# Mutants of a minibinder against a Rubricoccaceae ACT domain-containing protein

The target was an ACT domain-containing protein from Rubricoccaceae, possibly a single domain of it.

Target sequence: MRSVAASFDDGPAPDVTRFVVTAYGRDTPGVLAAVSTELADMGVNILDVSQKVLQGYFTIVLFADLPAGTVEFGTVRQRLQARGEALGARVLAQHEELFQAMHRP

Starting binder sequence: RKSLKKLIKVFKKLVALNDDDGEFDEMYEFLYDLSKKPDDSDLETVFLVFYVVMHDVLDNKYENGKITEEEMREKMREFKELYREFLQ

A model of the two together, with the target as the first chain:
Amino acid sequence: MRSVAASFDDGPAPDVTRFVVTAYGRDTPGVLAAVSTELADMGVNILDVSQKVLQGYFTIVLFADLPAGTVEFGTVRQRLQARGEALGARVLAQHEELFQAMHRP
Amino acid sequence: RKSLKKLIKVFKKLVALNDDDGEFDEMYEFLYDLSKKPDDSDLETVFLVFYVVMHDVLDNKYENGKITEEEMREKMREFKELYREFLQ
């Protein structure tokens, strides 16, 4: 979520990295819990979560904010990927701009 | 089959640039399994997963010096155009 006020006035907007976590794999319990726990340990604020089970596979799409100055976004990607691998899932994290670019005309 | 075939075609077109690891084998298995029992609600989710995987693949190629930033941007634009066609 980025406020309309931030669009009109960039100066007062919080310095936050908004990103999307996408996970998929074979239907394995505990992936959402593991991802959520790892994000919480990094101080990430989770904004929205969608999980679906698709014919023996699961998918998770999760929107989140990373506060500035604590960890680099690359570290978030690496830790989530490692946590997913331990459970047999692929976990990717990318800036929200990628997601917004997909939806713009 | 209309939307899934389109998505597979887009996937193959963009994947032709990166064929040297196992990441695409899992995506093909995923798409193959979904094609056995098509479900209306799956297509949007499959599209999002495909979009994110493609970006990750292109980003890795850029980080490894296999493509330039400009090439990455052009590939993402091609995907965006195909996404518009996917929406109809």
């Amino acid at each position: 979520m980025r406020s309309v006020a931030a669009s009109f006035d960039d100066g007062p907007a919080p310095d936050v990295t908004r990103f999307v976590v996408t996970a998929y794999g074979r239907d394995t319990p505990g992936v959402l819990a593991a991802v959520s726990t790892e994000l919480a340990d990094m101080g990430v604020n989770i904004l929205d979560v969608s999980q679906k089970v698709l014919q023996g596979y699961f998918t998770i799409v999760l929107f989140a904010d990373l506060p500035a100055g604590t960890v680099e976004f690359g570290t978030v990607r690496q830790r989530l990927q490692a946590r997913g691998e331990a459970l047999g899932a692929r976990v990717l994290a990318q800036h929200e701009e990628l997601f917004q670019a997909m939806h713009r005309p | 089959r209309k939307s899934l075939k389109k998505l597979i075609k887009v996937f193959k077109k963009l994947v032709a640039l990166n064929d040297d690891d196992g990441e695409f084998d899992e995506m093909y298995e995923f798409l193959y399994d979904l094609s056995k029992k098509p479900d209306d609600s799956d297509l949007e989710t499959v599209f999002l997963v495909f979009y994110v995987v493609m970006h990750d693949v292109l980003d890795n190629k850029y980080e490894n010096g296999k493509i330039t930033e400009e090439e990455m941007r052009e590939k993402m634009r091609e995907f965006k155009e195909l996404y518009r066609e996917f929406l109809q």

All structures and binding effects reported here were predicted by computation, and none was measured.

## 1. E29→H + D59→N

In the starting binder, E29 grazed target R26 and Y57, and D59 formed a salt bridge with target R77. The binder was changed by E29→H + D59→N, with no net effect on predicted binding, and the starting design remained the running best. The mutant could not be placed reliably on the target, so the tie was only weak evidence that these acidic residues were dispensable.

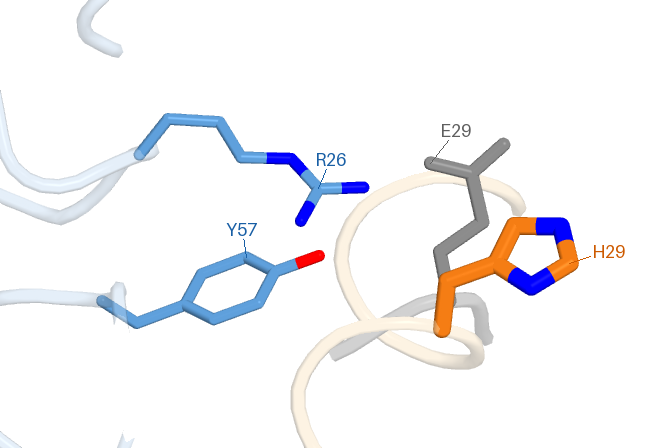
E29→H near target R26 and Y57, with the old side chain gray, the new one orange and target residues blue. Each close-up shows one of several predicted models, with close polar atoms joined by dashes; some don't hold up in repeat predictions, and the text doesn't count them.

## 2. E23→K + Y51→K

Binder E23 hydrogen-bonded through its backbone to target R90. Binder Y51 lay against target L98 and M102 and hydrogen-bonded to the L98 backbone. Under E23→K + Y51→K, the predicted interface became weaker. The binding geometry was uncertain, but a lysine near an arginine and another in place of a ring on a nonpolar surface could each have been costly.

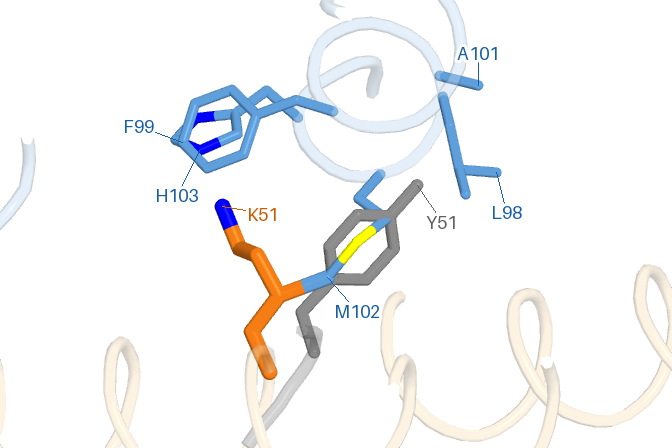
Y51→K beside target L98, F99, A101, M102 and H103.

## 3. D42→N + D56→N

Binder D42 touched target L54, while D56 paired with target R77 and rested on target L92. As a result of D42→N + D56→N, predicted affinity was lost. No dependable model of the complex emerged. Asparagine keeps the size of aspartate but not its charge, so a lost salt bridge was a plausible cause, although the mutations were not separated.

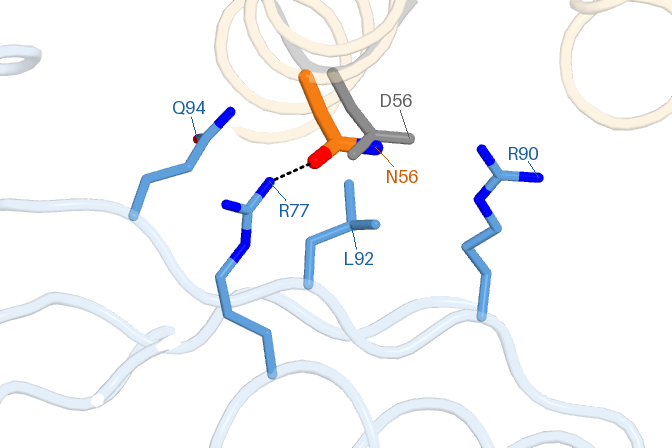
D56→N among target R77, R90, L92 and Q94.

## 4. V53→F + Y83→L

Binder V53 contacted target Y24, and Y83 lay against target M102 and H103. With V53→F + Y83→L, the modelled interaction was about as strong as before, and the mutations were not kept.

F53 spread across target T22, A23, Y24, R90 and L92, whereas L83 made no persistent contact. Binder Y51 also lost its hydrogen bond to the target L98 backbone. Broader coverage of the target's strands may have offset these losses on its helix.

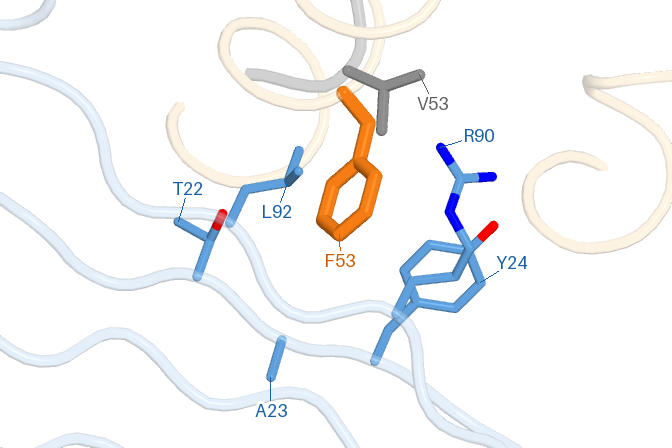
V53→F beside target T22, A23, Y24, R90 and L92.

## 5. L34→K + Y51→F

Binder L34 leaned on target Q55, and Y51 covered target L98 and M102 while bonding to the L98 backbone. What followed from L34→K + Y51→F was a predicted impairment of binding. The mutant's position on the target was unresolved. Removing the tyrosine hydroxyl or putting a charge in place of the leucine could have been responsible.

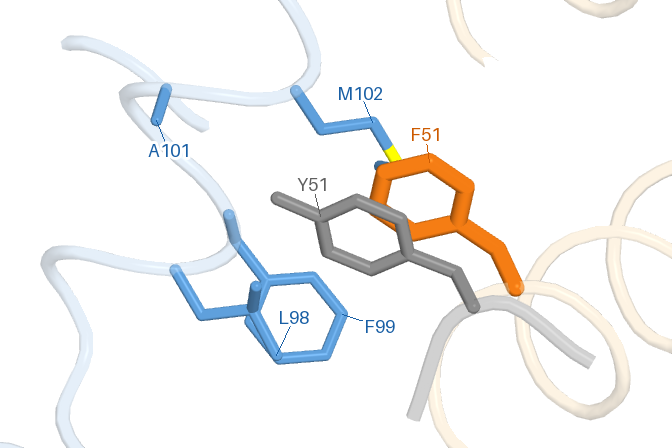
Y51→F beside target L98, F99, A101 and M102.

## 6. E23→Q + Y83→M

The backbone of binder E23 bonded to target R90, and Y83 sat against target M102 and H103. Under E23→Q + Y83→M, the interface was computed to be weaker. Without a trustworthy structure, the loss of charge near the target arginine could not be distinguished from the loss of the aromatic ring.

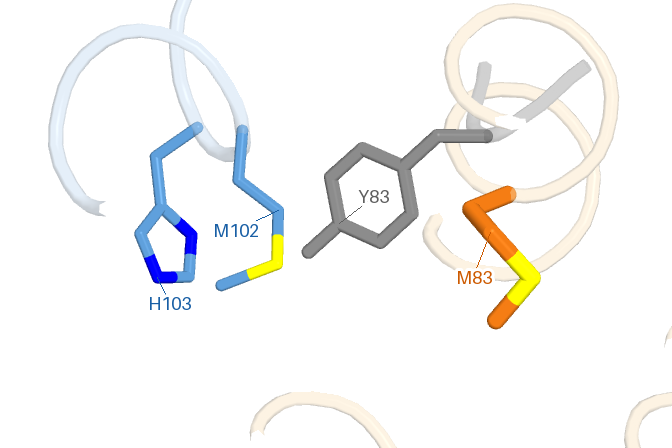
Y83→M beside target M102 and H103.

## 7. V52→S + K80→Q

Binder V52 touched target T22 and L92 and hydrogen-bonded through its backbone to target Q94. Binder K80 bonded to the backbone of target R104. As a result of V52→S + K80→Q, a large amount of predicted affinity was gained, and this mutant became the running best.

S52 kept the backbone bond, added a hydrogen bond to target T22 and contacted target F99. Q80 settled against target A101 and M102. Elsewhere, binder E26, F30 and Y51 reached target Y24, T59 and F99, respectively. A small hydroxyl probably suited the polar spot between target T22 and Q94, and a neutral glutamine may have suited the nonpolar helix surface, but neither was tested alone.

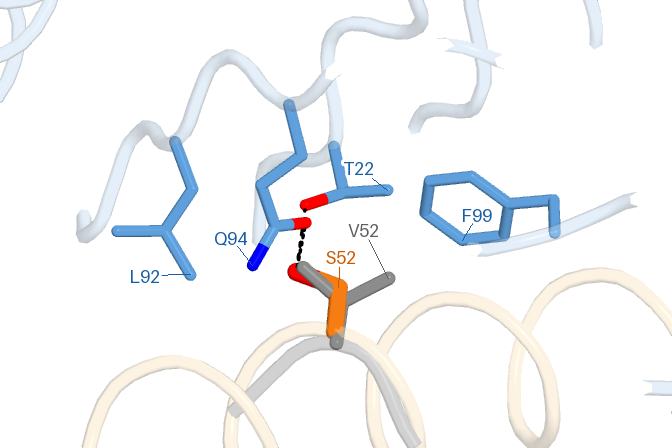
V52→S among target T22, L92, Q94 and F99.

## 8. F30→Y + M76→Q

Binder F30 lay against target Y57 and T59, and M76 only brushed target L98. Due to F30→Y + M76→Q, the modelled interaction was undermined.

Y30 kept the same partners without gaining a hydrogen bond, and Q76 had no lasting target contact. Binder L34 lost target Q55, and target F99 exchanged binder S52 for L48. Both mutations added polarity with no evident return, though these small shifts did not pinpoint the cause.

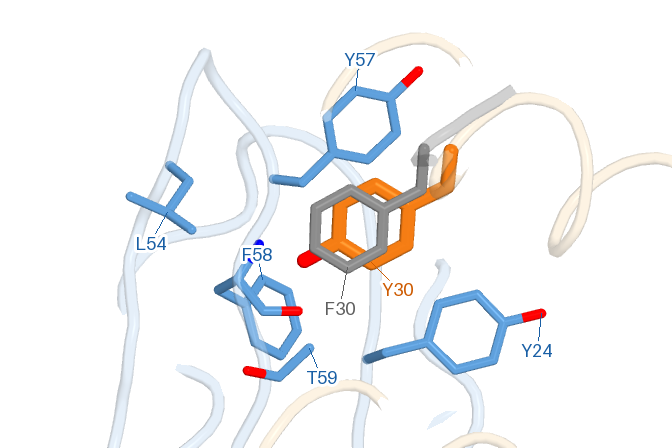
F30→Y near target Y24, L54, Y57, F58 and T59.

## 9. Y51→R

In the running best, binder Y51 contacted target L98, F99 and M102 and hydrogen-bonded to the L98 backbone. The binder was changed by Y51→R alone, and predicted binding was impaired.

R51 preserved the hydrogen bond and the contacts with L98 and M102, but not with F99. Binder S52 also lost target F99, and Y83 lost target H103. The hydrogen bond was apparently insufficient without a flat ring to fill this nonpolar patch.

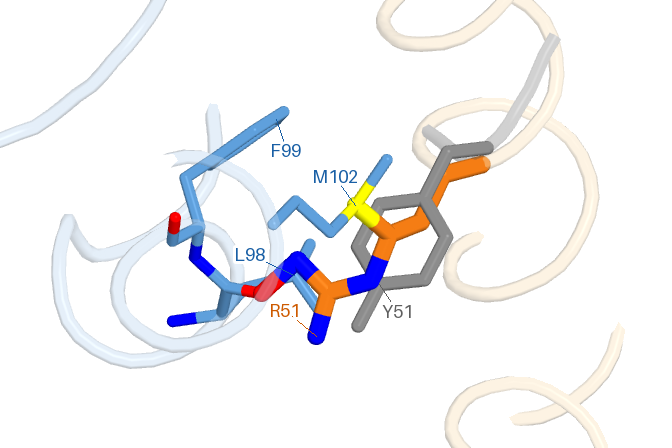
Y51→R beside target L98, F99 and M102.

## 10. L87→F

Binder L87, in the fourth helix, had no regular contact with the target. Under L87→F, the predicted interface became stronger, and the mutation was carried into the running best.

F87 made no regular contact either. However, nearby binder R84 gained hydrogen bonds to the backbones of target A101 and M102 and touched target P105, while binder L34 lost target Q55. The benefit was probably indirect, with the larger ring helping to position the fourth helix against the end of the target's helix.

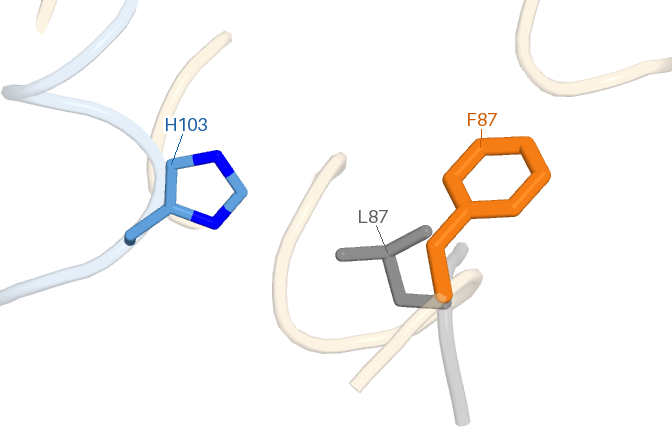
L87→F near target H103.

## 11. D56→Y + Q88→R

Binder D56 now formed its salt bridge with target R90 and still touched target L92. Binder Q88 hydrogen-bonded to target H103. As a result of D56→Y + Q88→R, computed affinity was lost.

Y56 kept target L92 and bonded to target Q81, but the salt bridge was gone, and R88 found no stable partner. Backbone bonds from binder E23 to target R90 and from binder M27 to target Y24 also disappeared. As in mutant 3, the result suggested a need for negative charge at position 56, again with a second mutation clouding the inference.

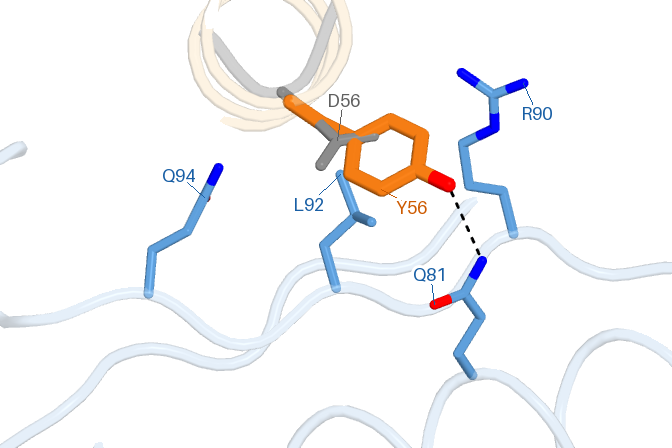
D56→Y among target Q81, R90, L92 and Q94.

## 12. F30→L + Y51→F

Binder F30 covered target Y57 and T59, while Y51 covered target L98, F99 and M102 and bonded to the L98 backbone. Due to F30→L + Y51→F, the predicted interaction was severely undermined.

L30 reached only Y57. F51 kept the nonpolar contacts but could not form the hydrogen bond. Binder M27 and R84 lost bonds to target Y24 and M102, respectively, and new bonds from binder E29 to target Y57 and from H55 to target Q94 did not compensate. Loosening two separate parts of the interface at once may explain the size of the drop.

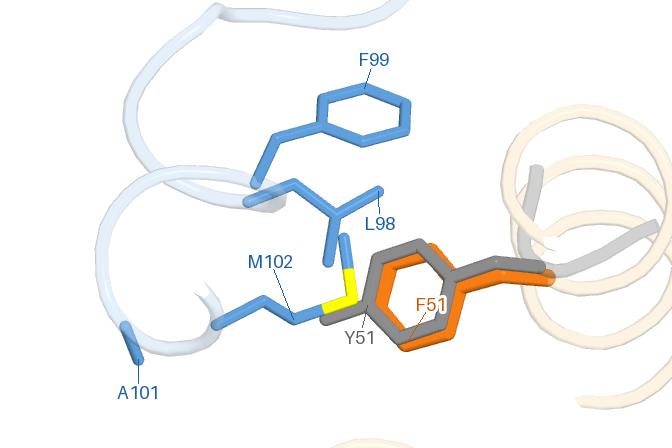
Y51→F beside target L98, F99, A101 and M102.

## 13. D33→K + K37→I

Binder D33 touched target Y57, and K37 touched target Q55. What followed from D33→K + K37→I was an enhancement of predicted binding, and both mutations joined the running best.

K33 and I37 both lay against target Q55. Binder E26 gained a hydrogen bond to target Y57, while F47 lost target M102. The lysine's long carbon chain and the isoleucine may have cradled the Q55 loop, leaving Y57 free for E26, but their separate contributions were unknown.

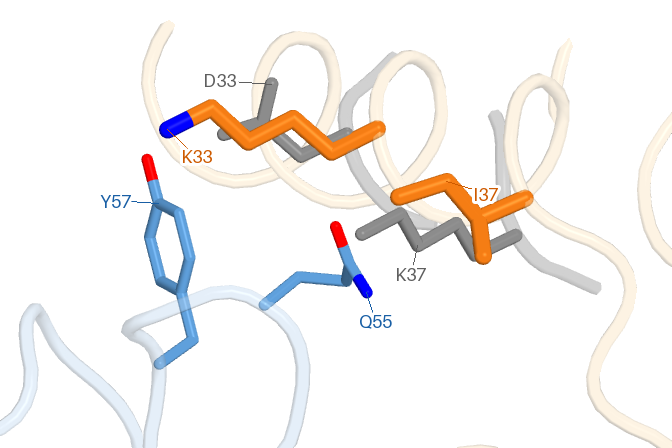
D33→K + K37→I beside target Q55 and Y57.

## 14. V53→R

Binder V53 sat against target Y24 and R90. Under V53→R, the predicted interface became far weaker, and no credible bound arrangement was found. Because phenylalanine had been accommodated here in mutant 4, bulk alone was an unlikely cause. More probably, a positive charge was poorly tolerated in the interface next to target R90.

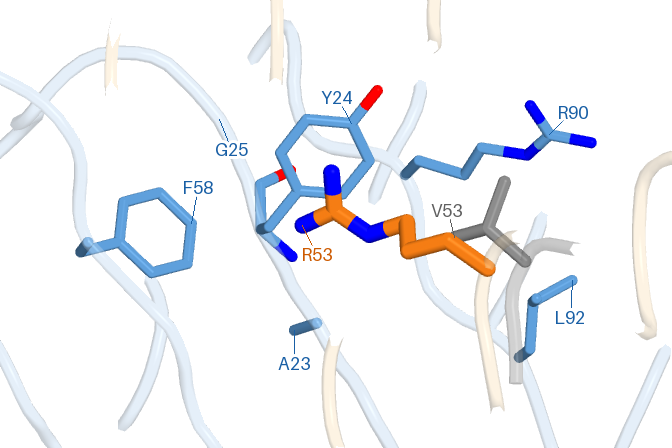
V53→R, overlaid on the earlier design's pose, near target A23, Y24, G25, F58, R90 and L92.

## 15. Y51→V + D59→E

Binder Y51 spanned target L98, F99 and M102 and bonded to the L98 backbone, whereas D59 no longer held a target partner. As a result of Y51→V + D59→E, modelled affinity was lost.

E59 restored a salt bridge with target R77, but V51 touched only target M102. Binder L48 lost that methionine, and R84 lost its bonds to the target A101 and M102 backbones. Valine was probably too short to replace either the ring or the hydroxyl, a cost that the salt bridge did not offset.

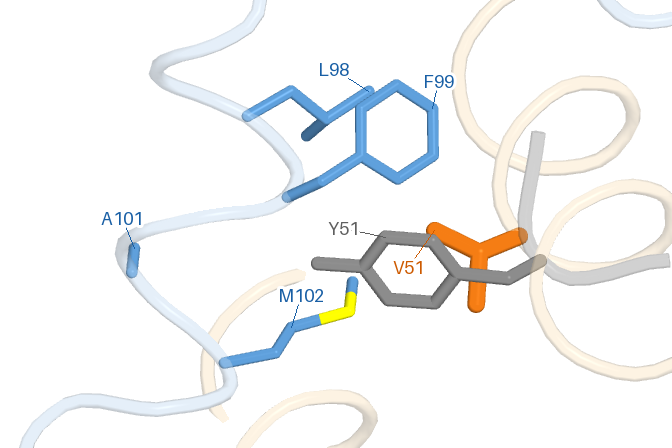
Y51→V beside target L98, F99, A101 and M102.

## 16. Y83→F

Binder Y83 rested against target M102 and H103. Due to Y83→F, the computed interaction was undermined.

F83 retained M102 but not H103, and the distant bond between binder M27 and target Y24 was lost. The hydroxyl had no identified hydrogen bond to the target, so it may simply have extended the ring's reach. The tie in mutant 4, which also lacked this tyrosine, could have reflected compensation by V53→F.

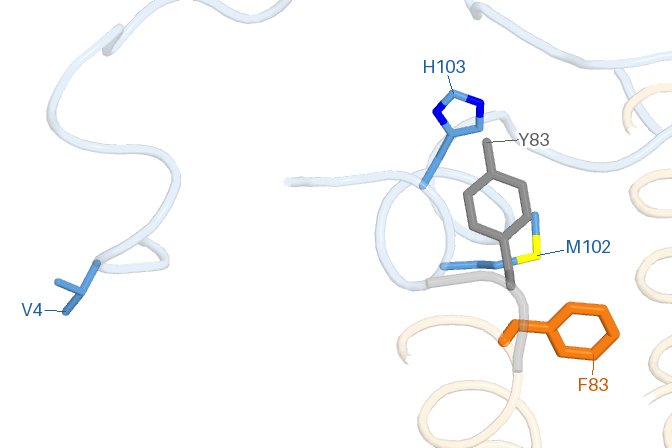
Y83→F near target V4, M102 and H103.

## The best design and what the target favors

The best design was mutant 13, which carried D33→K + K37→I + V52→S + K80→Q + L87→F. It was predicted to bind far better than the start, with a confidently modelled interface.

Final binder sequence: RKSLKKLIKVFKKLVALNDDDGEFDEMYEFLYKLSKIPDDSDLETVFLVFYSVMHDVLDNKYENGKITEEEMREKMREFQELYREFFQ

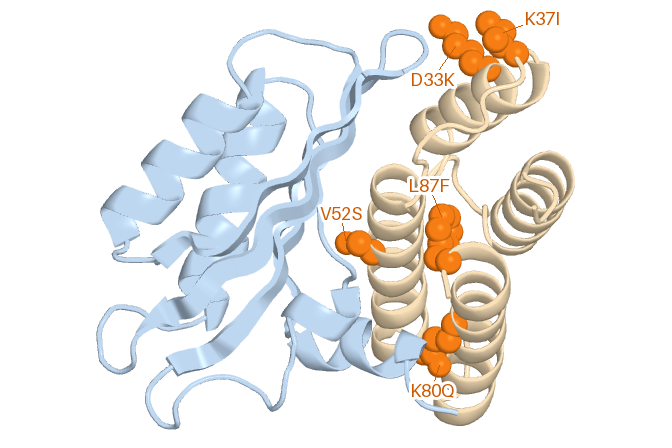
The final complex, with the target pale blue, the binder pale orange and side chains that differ from the start as orange spheres.

Against the target's L98–H103 helix, the predictions favored tyrosine at binder positions 51 and 83. Y51 supplied both a ring for the nonpolar surface and a hydroxyl for the backbone, and every mutant replacing it fared worse. Binder L48 and Q80 added contact, and R84 bonded to the target backbone, probably aided by F87.

On the target's strands, the predictions favored a small hydroxyl at binder position 52, bonded to target T22 and Q94, although serine was introduced only together with Q80. They also favored a nonpolar side chain at binder position 53 and, less certainly, an acid at 56, both beside target R90. Around target Q55, Y57 and T59, evidence from paired mutations supported binder F30, K33 and I37.

The changes most clearly disfavored were arginine at binder position 51 or 53 and removal of the Y83 hydroxyl. Giving up the ring at position 30 or the charge at 56 also appeared risky.